# Changing an antibody Fv against a host attachment protein

The target is a host attachment protein from Pseudomonadota.

Target sequence: MNKIWVLVANQAEAQFYACKRLPGKLVPTGALINEEGAAHARDLISDAPGRVHDRTGNARHMMEPDTAVKVEIRRRFVKEIVGRLEAAHQRRDFDELVVLAAPAVLGVIRKTMTSGLAKTVIREMPKDLIGQSLDKIEAQLKREFELV

Starting Fv, with heavy (HC) and light (LC) chains each numbered sequentially: VH: QVQLPESGPRLVKPSETLSLTCSVSGESISNRNYLWTWIRQHPGKGLEWIGNINSSGSTNYSPSLKTRLTISIDTSKNQFYLRLNSATAADTAVYYCARAPGYSSGVLYFGEGMEVWGQGTTVTVSS VL: DIVMTQSPLSLPVTPGEPASISCRSSQSLELLDNFHFLDWYLQKPGQSPQLLIYLASSRASGVPDRFSGSGSGTYFTLKISRVEAEDVGVYYCMQNVQNPLTFGQGTKVEIK

In silico complex, binder last:
Amino acid sequence: MNKIWVLVANQAEAQFYACKRLPGKLVPTGALINEEGAAHARDLISDAPGRVHDRTGNARHMMEPDTAVKVEIRRRFVKEIVGRLEAAHQRRDFDELVVLAAPAVLGVIRKTMTSGLAKTVIREMPKDLIGQSLDKIEAQLKREFELV
Amino acid sequence: QVQLPESGPRLVKPSETLSLTCSVSGESISNRNYLWTWIRQHPGKGLEWIGNINSSGSTNYSPSLKTRLTISIDTSKNQFYLRLNSATAADTAVYYCARAPGYSSGVLYFGEGMEVWGQGTTVTVSS
Amino acid sequence: DIVMTQSPLSLPVTPGEPASISCRSSQSLELLDNFHFLDWYLQKPGQSPQLLIYLASSRASGVPDRFSGSGSGTYFTLKISRVEAEDVGVYYCMQNVQNPLTFGQGTKVEIK
Repeated sequence: MNKIWVLVANQAEAQFYACKRLPGKLVPTGALINEEGAAHARDLISDAPGRVHDRTGNARHMMEPDTAVKVEIRRRFVKEIVGRLEAAHQRRDFDELVVLAAPAVLGVIRKTMTSGLAKTVIREMPKDLIGQSLDKIEAQLKREFELV
Repeated sequence: QVQLPESGPRLVKPSETLSLTCSVSGESISNRNYLWTWIRQHPGKGLEWIGNINSSGSTNYSPSLKTRLTISIDTSKNQFYLRLNSATAADTAVYYCARAPGYSSGVLYFGEGMEVWGQGTTVTVSS
Repeated sequence: DIVMTQSPLSLPVTPGEPASISCRSSQSLELLDNFHFLDWYLQKPGQSPQLLIYLASSRASGVPDRFSGSGSGTYFTLKISRVEAEDVGVYYCMQNVQNPLTFGQGTKVEIK
């Protein structure tokens, strides 16, 4: 039986899930929070255990960066996402990958993946599901994978 | 294979400094994906988190130990260290180092817990 | 500090039978909507702790599928579907929501 991971991502957050089959139940395996792209990350840094204390958690609202800064922030975050996927794939944590990501993030993910990792991707959806319950993410995948 | 042996004196006199070394092998301590962690276990009791350090030298300390505690890192030796000043009998414990998931490039990671532990070293604080 | 309370503190078991350990936290361990920051560790006699379960329900690498974790909010459960003799030791839950990281008191599992 192939091992399946599901990536859910936008510019501020990435969530990793495992499942035995699609459609099926998702089990969280990890998450990334982009400190540069989210006010929520600053709140987590100030209170969360095991985090580096030299964070910039002073502002609850980020100033909207210009277009060039946004591109660089996104590129750096996607590099971390792909690096985690590469490491997990090398550990044989998954054979197949489903990517659900905001369109701009998905585009950068495609450009950043190695050919080996890209071959694991069985489905992509340009949809930002960050903030949705597991039930809603599972329902979206059910719709996608019930089409034979 | 990653290993985290602890070393240091097994007996420390009251008021002296408890000093331990964790030697990391099988990977680089400069890996920014990890927090290098100290945990202790008092005789007949459970586990107590002491603190951690990342590859850049940034630390988090248990509030109960913070005034006496220094955790440091030497990437050239692939080691990190625990110093606990003004030792008392209450500091008698088995001390473990562990590798935890952590900060990378301005990005917080949440995932695997402490997957890799040292074998532990017993430190007794006594006259 | 988040207080972690385990039950039972001592659990005699018969090999082949199921076992269950509960862990209750003084505050919710939920962050990021779908993530519960609760680990389970096993310390076998004379050994260092080893990770069994992270994020409440995910098995660590190499952990047999007879171990499962569940729960949400403030109440979590570790289950062993069929206990083996090698499963004896002290089980600890740990929260990873805020500093200081805190452990439960431990549950000693031993053969009857």

Nothing here is measured; every structure and every effect on binding is a model's prediction.

## 1. HC L108F and HC G111D

What happens to predicted affinity with HC L108F and HC G111D? It falls far below that of the starting design, which remains the running best.

HC Leu108 rests against target Glu35 and makes a backbone-to-backbone hydrogen bond with target Ile33, while HC Gly111 grazes target Thr29 and Gly30. The mutant cannot be placed reliably on the target. Added bulk may disturb this closely fitted stretch of CDR-H3, but either change could be responsible.

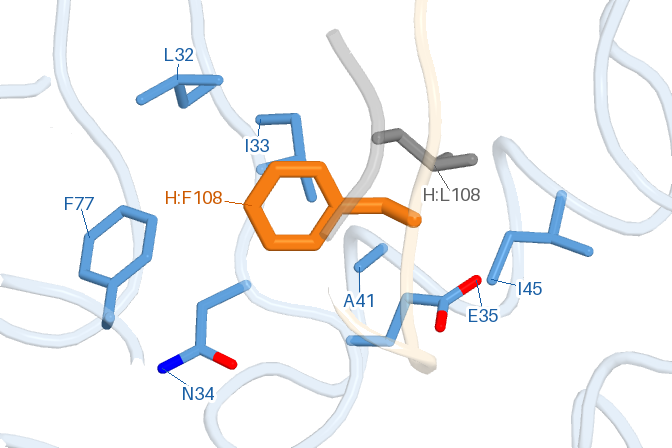
HC L108F is laid onto the earlier pose, with the old side chain gray, the new one orange and target residues, including Ile33 and Glu35, blue. Throughout, dashed lines are the polar contacts of just the one model drawn; only those that persist from model to model count as bonds in the text.

## 2. HC G102Y

Would HC G102Y compromise the binder's hold? Yes, the predicted hold weakens severely.

HC Gly102, in CDR-H3, only brushes target Arg84, yet with tyrosine there, no dependable complex emerges. The loop may need glycine's small size or its unusual backbone freedom.

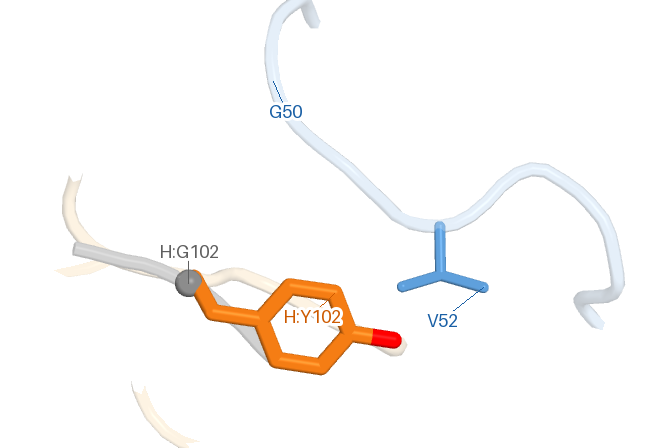
HC G102Y is overlaid on the earlier pose near target Gly50 and Val52.

## 3. HC N60E and LC L55W

How does the mutant with HC N60E and LC L55W compare with the running best? Its predicted affinity falls far short.

HC Asn60, in CDR-H2, has no lasting contact with the target, whereas LC Leu55, in CDR-L2, lies against target Pro28 and Thr29. The mutant's placement is uncertain. Tryptophan may be too large for that patch, although the pairing leaves the cause open.

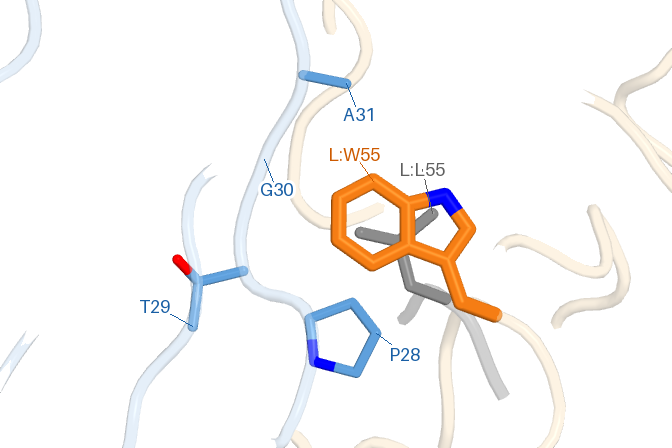
LC L55W appears beside target Pro28, Thr29, Gly30 and Ala31.

## 4. LC F35R

Keep or toss LC F35R? Toss; predicted binding is much worse.

LC Phe35, in CDR-L1, nestles among target Gln15, Tyr17, Pro28, Gly30 and Ala31. With arginine, the model finds no convincing way to seat the binder. Enclosing a charge costs it favorable contact with water, so this site probably prefers a nonpolar side chain.

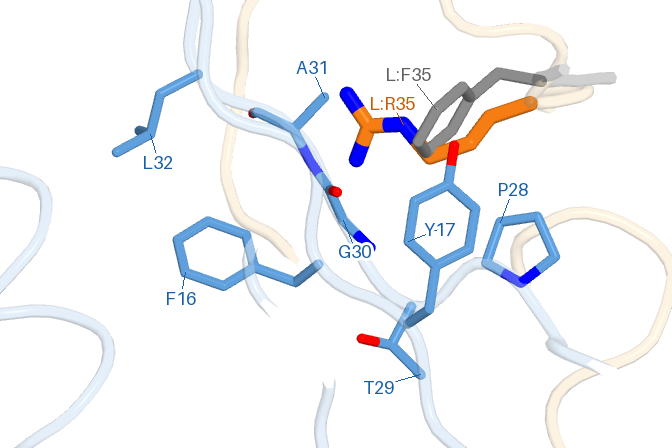
LC F35R is laid onto the earlier pose among target Tyr17, Pro28 and Ala31.

## 5. HC N54D and LC F35S

How does predicted affinity respond to HC N54D with LC F35S? It drops steeply.

HC Asn54, in CDR-H2, does not consistently reach the target, while serine at LC position 35 removes the ring that covers target Tyr17 and Pro28. No trustworthy arrangement results. Lost nonpolar packing is a plausible cause, but the new aspartate may contribute.

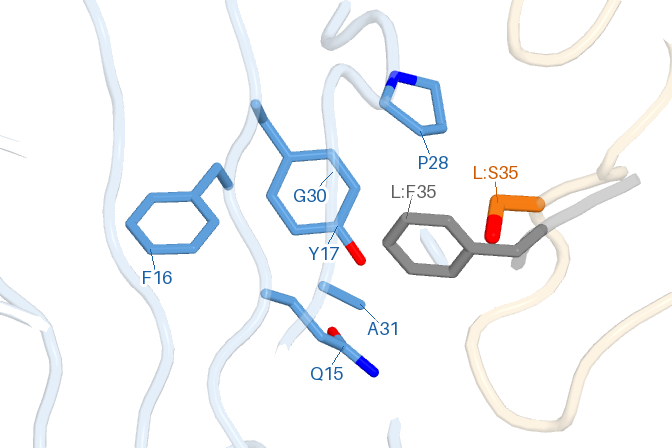
LC F35S is superimposed on the earlier pose with target Gln15, Tyr17 and Pro28.

## 6. HC G102R and LC Y54W

Are HC G102R and LC Y54W likely to loosen the binder's grip? Yes, the modelled grip is far weaker.

HC Arg102 loses glycine's light touch on target Arg84. In the framework, LC Tyr54 sits against target Thr29, which tryptophan only skims. The binder also shifts, and HC Ser104 loses its hydrogen bond to target Glu80. Both larger side chains thus make less contact, though their effects cannot be separated.

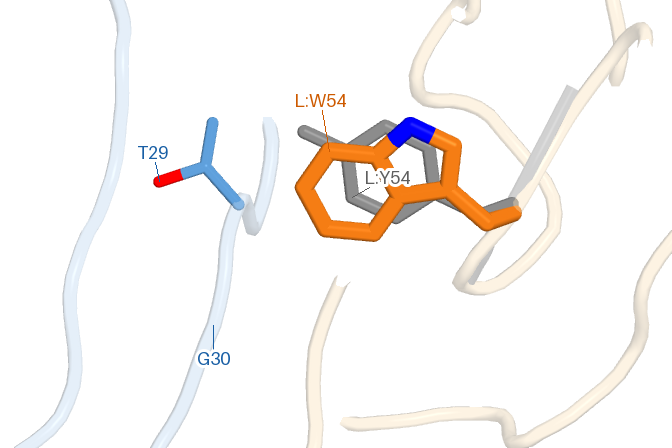
LC Y54W is shown next to target Thr29 and Gly30.

## 7. LC L55R

How does LC L55R measure up to the running best? It trails badly in computed affinity.

Leucine's fit against target Pro28 and Thr29 gives way to a complex too uncertain to interpret. This time the position changes alone. Together with the tryptophan mutant, it suggests that this surface suits a compact hydrophobic side chain.

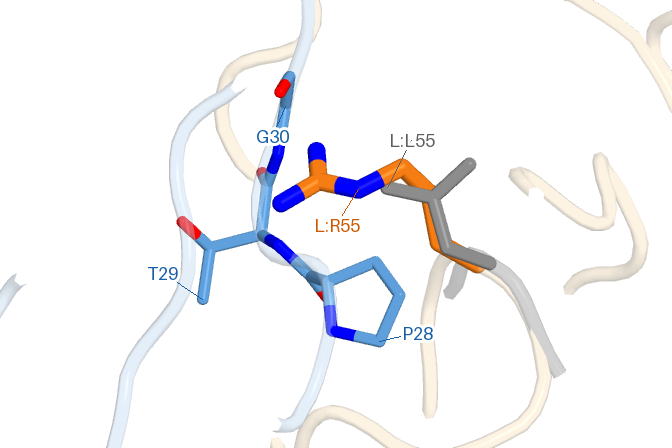
LC L55R is overlaid on the earlier pose beside target Pro28, Thr29 and Gly30.

## 8. HC F110E and LC N99F

Are HC F110E and LC N99F worth keeping? No; binding is expected to worsen greatly.

HC Phe110, in CDR-H3, pairs its backbone with that of target Ala31 and leans on target Ile33 and Arg51. LC Asn99, in CDR-L3, just reaches target Asp47. The mutant has no well-defined placement. Glutamate could in principle pair with arginine, but it probably replaces the ring's packing poorly, and the LC change may also matter.

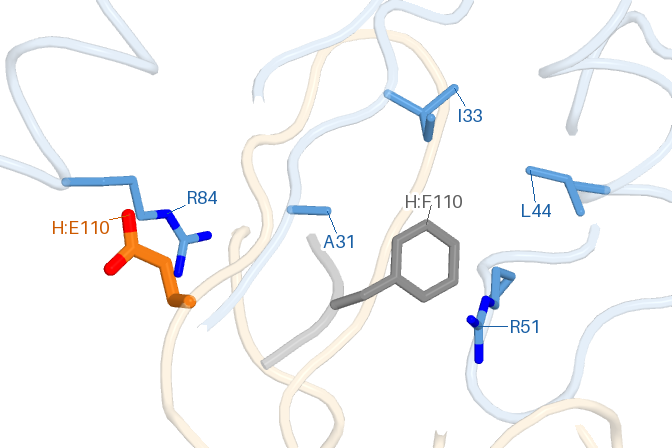
HC F110E is laid onto the earlier pose near target Ala31, Ile33 and Arg51.

## 9. HC G111Q

What does HC G111Q do to predicted affinity? It lowers it sharply.

HC Gly111 makes only glancing contact with target Thr29 and Gly30, but glutamine leaves the binder without a credible position. As with the earlier aspartate mutant, a reasonable inference is that this part of CDR-H3 has little room for a side chain.

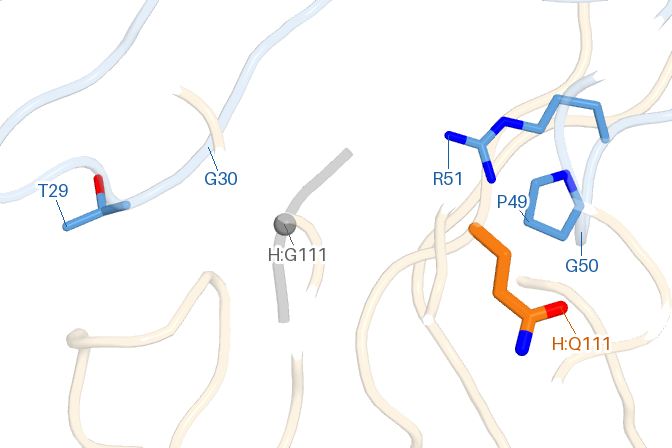
HC G111Q is superimposed on the earlier pose with target Thr29, Gly30 and Arg51.

## 10. HC Y103S

Would HC Y103S weaken the hold on the target? Unlikely; the predicted hold tightens, and this mutant becomes the running best.

Neither tyrosine nor serine at this CDR-H3 position touches the target consistently, so the contacts do not explain the gain. Perhaps a smaller residue lets the loop settle more easily.

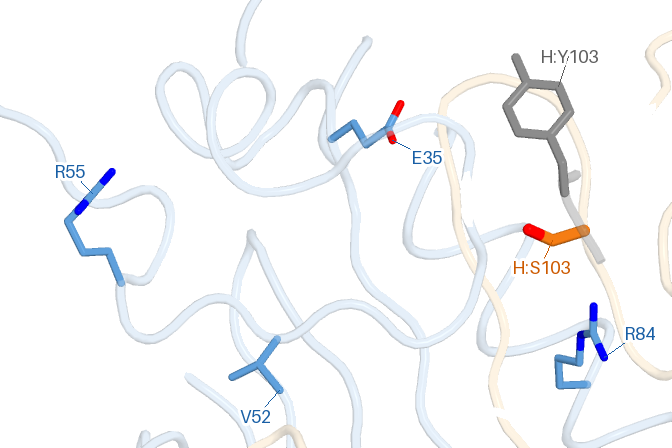
HC Y103S appears with target Glu35, Val52, Arg55 and Arg84.

## 11. LC D33K

Where does adding LC D33K leave the design relative to the running best? Ahead in predicted affinity, so it is carried forward with HC Y103S.

LC Asp33, in CDR-L1, scarcely meets target Gly131. Lysine lies along target Gly131, Gln132 and Ser133, and its backbone hydrogen-bonds to target Gln15. The binder shifts, bringing HC Leu35, HC Ser58 and LC Leu101 against target Gly50, Val52 and Pro49, respectively. No salt bridge appears, so lysine's reach may matter more than its charge.

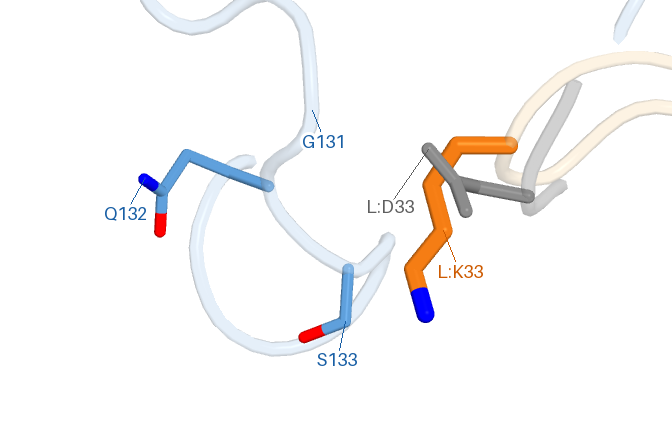
LC D33K is shown beside target Gly131, Gln132 and Ser133.

## 12. HC S105D

Should HC S105D stay or go? It goes; computed binding is far poorer.

HC Ser105, in CDR-H3, brushes target Asp54, and aspartate loses that contact, possibly through repulsion between like charges. As the binder moves, HC Glu112 comes close to target Asp93, another acidic pairing, and packing against target Ile45, Gly50 and Val52 disappears. HC Ser104 gains a hydrogen bond to target Glu80 and LC Leu32 meets target Glu13, but these apparently do not compensate.

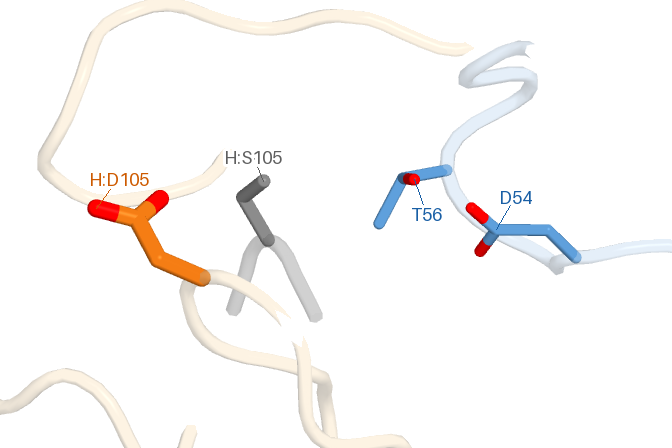
HC S105D is drawn with target Asp54 and Thr56.

## 13. HC N33R

Which way does predicted affinity move with HC N33R? It holds about steady, and the running best is unchanged.

HC Asn33, in CDR-H1, touches and hydrogen-bonds to target Arg84. Arginine keeps the packing but trades the bond for neighboring positive charges. Elsewhere, contacts with target Gly50 and Val52 vanish, HC Ser104 bonds to target Glu80, and LC Arg59 no longer sits close to the like charge of target Lys20. The gains and losses may cancel.

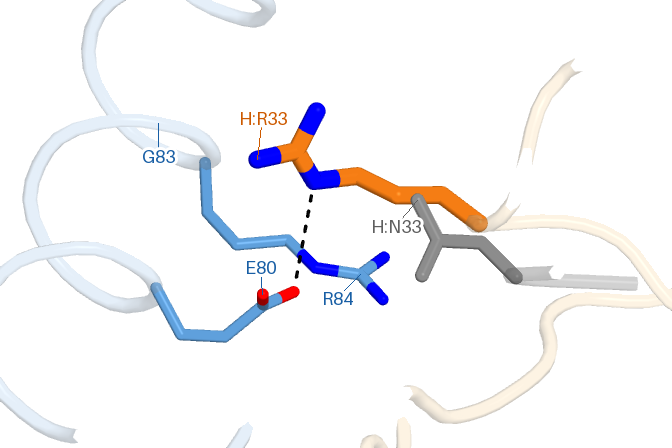
HC N33R appears near target Glu80, Gly83 and Arg84.

## 14. LC F35I and LC F37A

Would LC F35I with LC F37A compromise the hold? Probably not; it is predicted to tighten, and both changes join the running best.

LC Ile35 keeps the packing against target Gln15, Pro28 and Ala31 while giving up target Tyr17 and Gly30. LC position 37, also in CDR-L1, has no persistent target contact before or after. The binder resettles: the HC Gly102 backbone hydrogen-bonds to target Arg84, HC Ser104 bonds to target Glu80, and LC Leu32 meets target Glu13. Packing against target Ile45, Gly50 and Val52 is lost.

LC position 35 therefore seems to need nonpolar character more than an aromatic ring, though neither change alone can be credited with the gain.

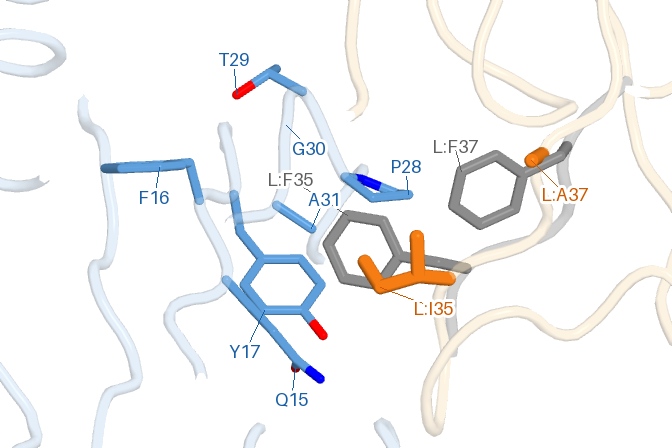
LC F35I and LC F37A are shown with target Gln15, Tyr17, Pro28 and Ala31.

## 15. LC I35D and LC S58D

How does the mutant with LC I35D and LC S58D fare against the running best? Its expected affinity is far lower, so neither change is kept.

These changes replace the isoleucine packed against target Pro28 and the CDR-L2 serine that hydrogen-bonds to that proline's backbone. The model cannot dock the mutant with any certainty. A charge at LC position 35 is again a likely problem, but either aspartate could do the damage.

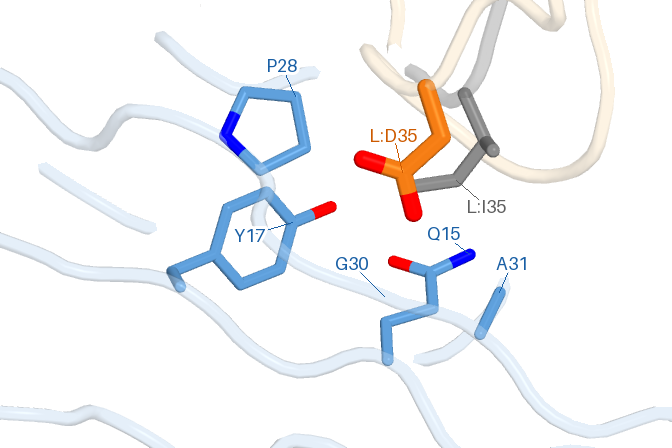
LC I35D is laid onto the earlier pose among target Gln15, Pro28 and Ala31.

## What the predictions favor

The overall best is mutant 14, which carries HC Y103S, LC D33K, LC F35I and LC F37A. It is predicted to bind far better than the start, and its interface is modelled with confidence.

Final sequence: VH: QVQLPESGPRLVKPSETLSLTCSVSGESISNRNYLWTWIRQHPGKGLEWIGNINSSGSTNYSPSLKTRLTISIDTSKNQFYLRLNSATAADTAVYYCARAPGSSSGVLYFGEGMEVWGQGTTVTVSS VL: DIVMTQSPLSLPVTPGEPASISCRSSQSLELLKNIHALDWYLQKPGQSPQLLIYLASSRASGVPDRFSGSGSGTYFTLKISRVEAEDVGVYYCMQNVQNPLTFGQGTKVEIK

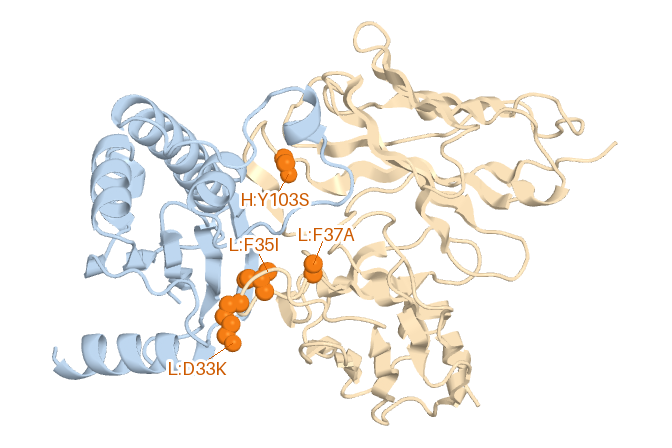
The final complex shows the target in pale blue and the binder in pale orange, with changed side chains as orange spheres.

The predictions favor a CDR-H3 that pairs backbone to backbone with the target, through HC Gly106, Leu108 and Phe110 against target Glu35, Ile33 and Ala31. Hydrophobic HC Val107 and aromatic HC Tyr109 cover target Leu32, while HC Ser104 and the HC Gly102 backbone hydrogen-bond to target Glu80 and Arg84. Small residues fare best around these contacts: glycine at HC positions 102 and 111, and serine at 103 and 105.

On the light chain, they favor nonpolar side chains at positions 35 and 55, around target Pro28, supported by LC Tyr54 and the hydrogen bond from LC Ser58. The long LC Lys33 and polar LC Asn34 engage the target from Gly131 to Leu134.

They disfavor charges in the patch around target Pro28, side chains added at HC Gly102 or Gly111, and an acidic residue near target Asp54. Tryptophan at LC position 54 or 55 also looks risky, though each was tried only alongside another change.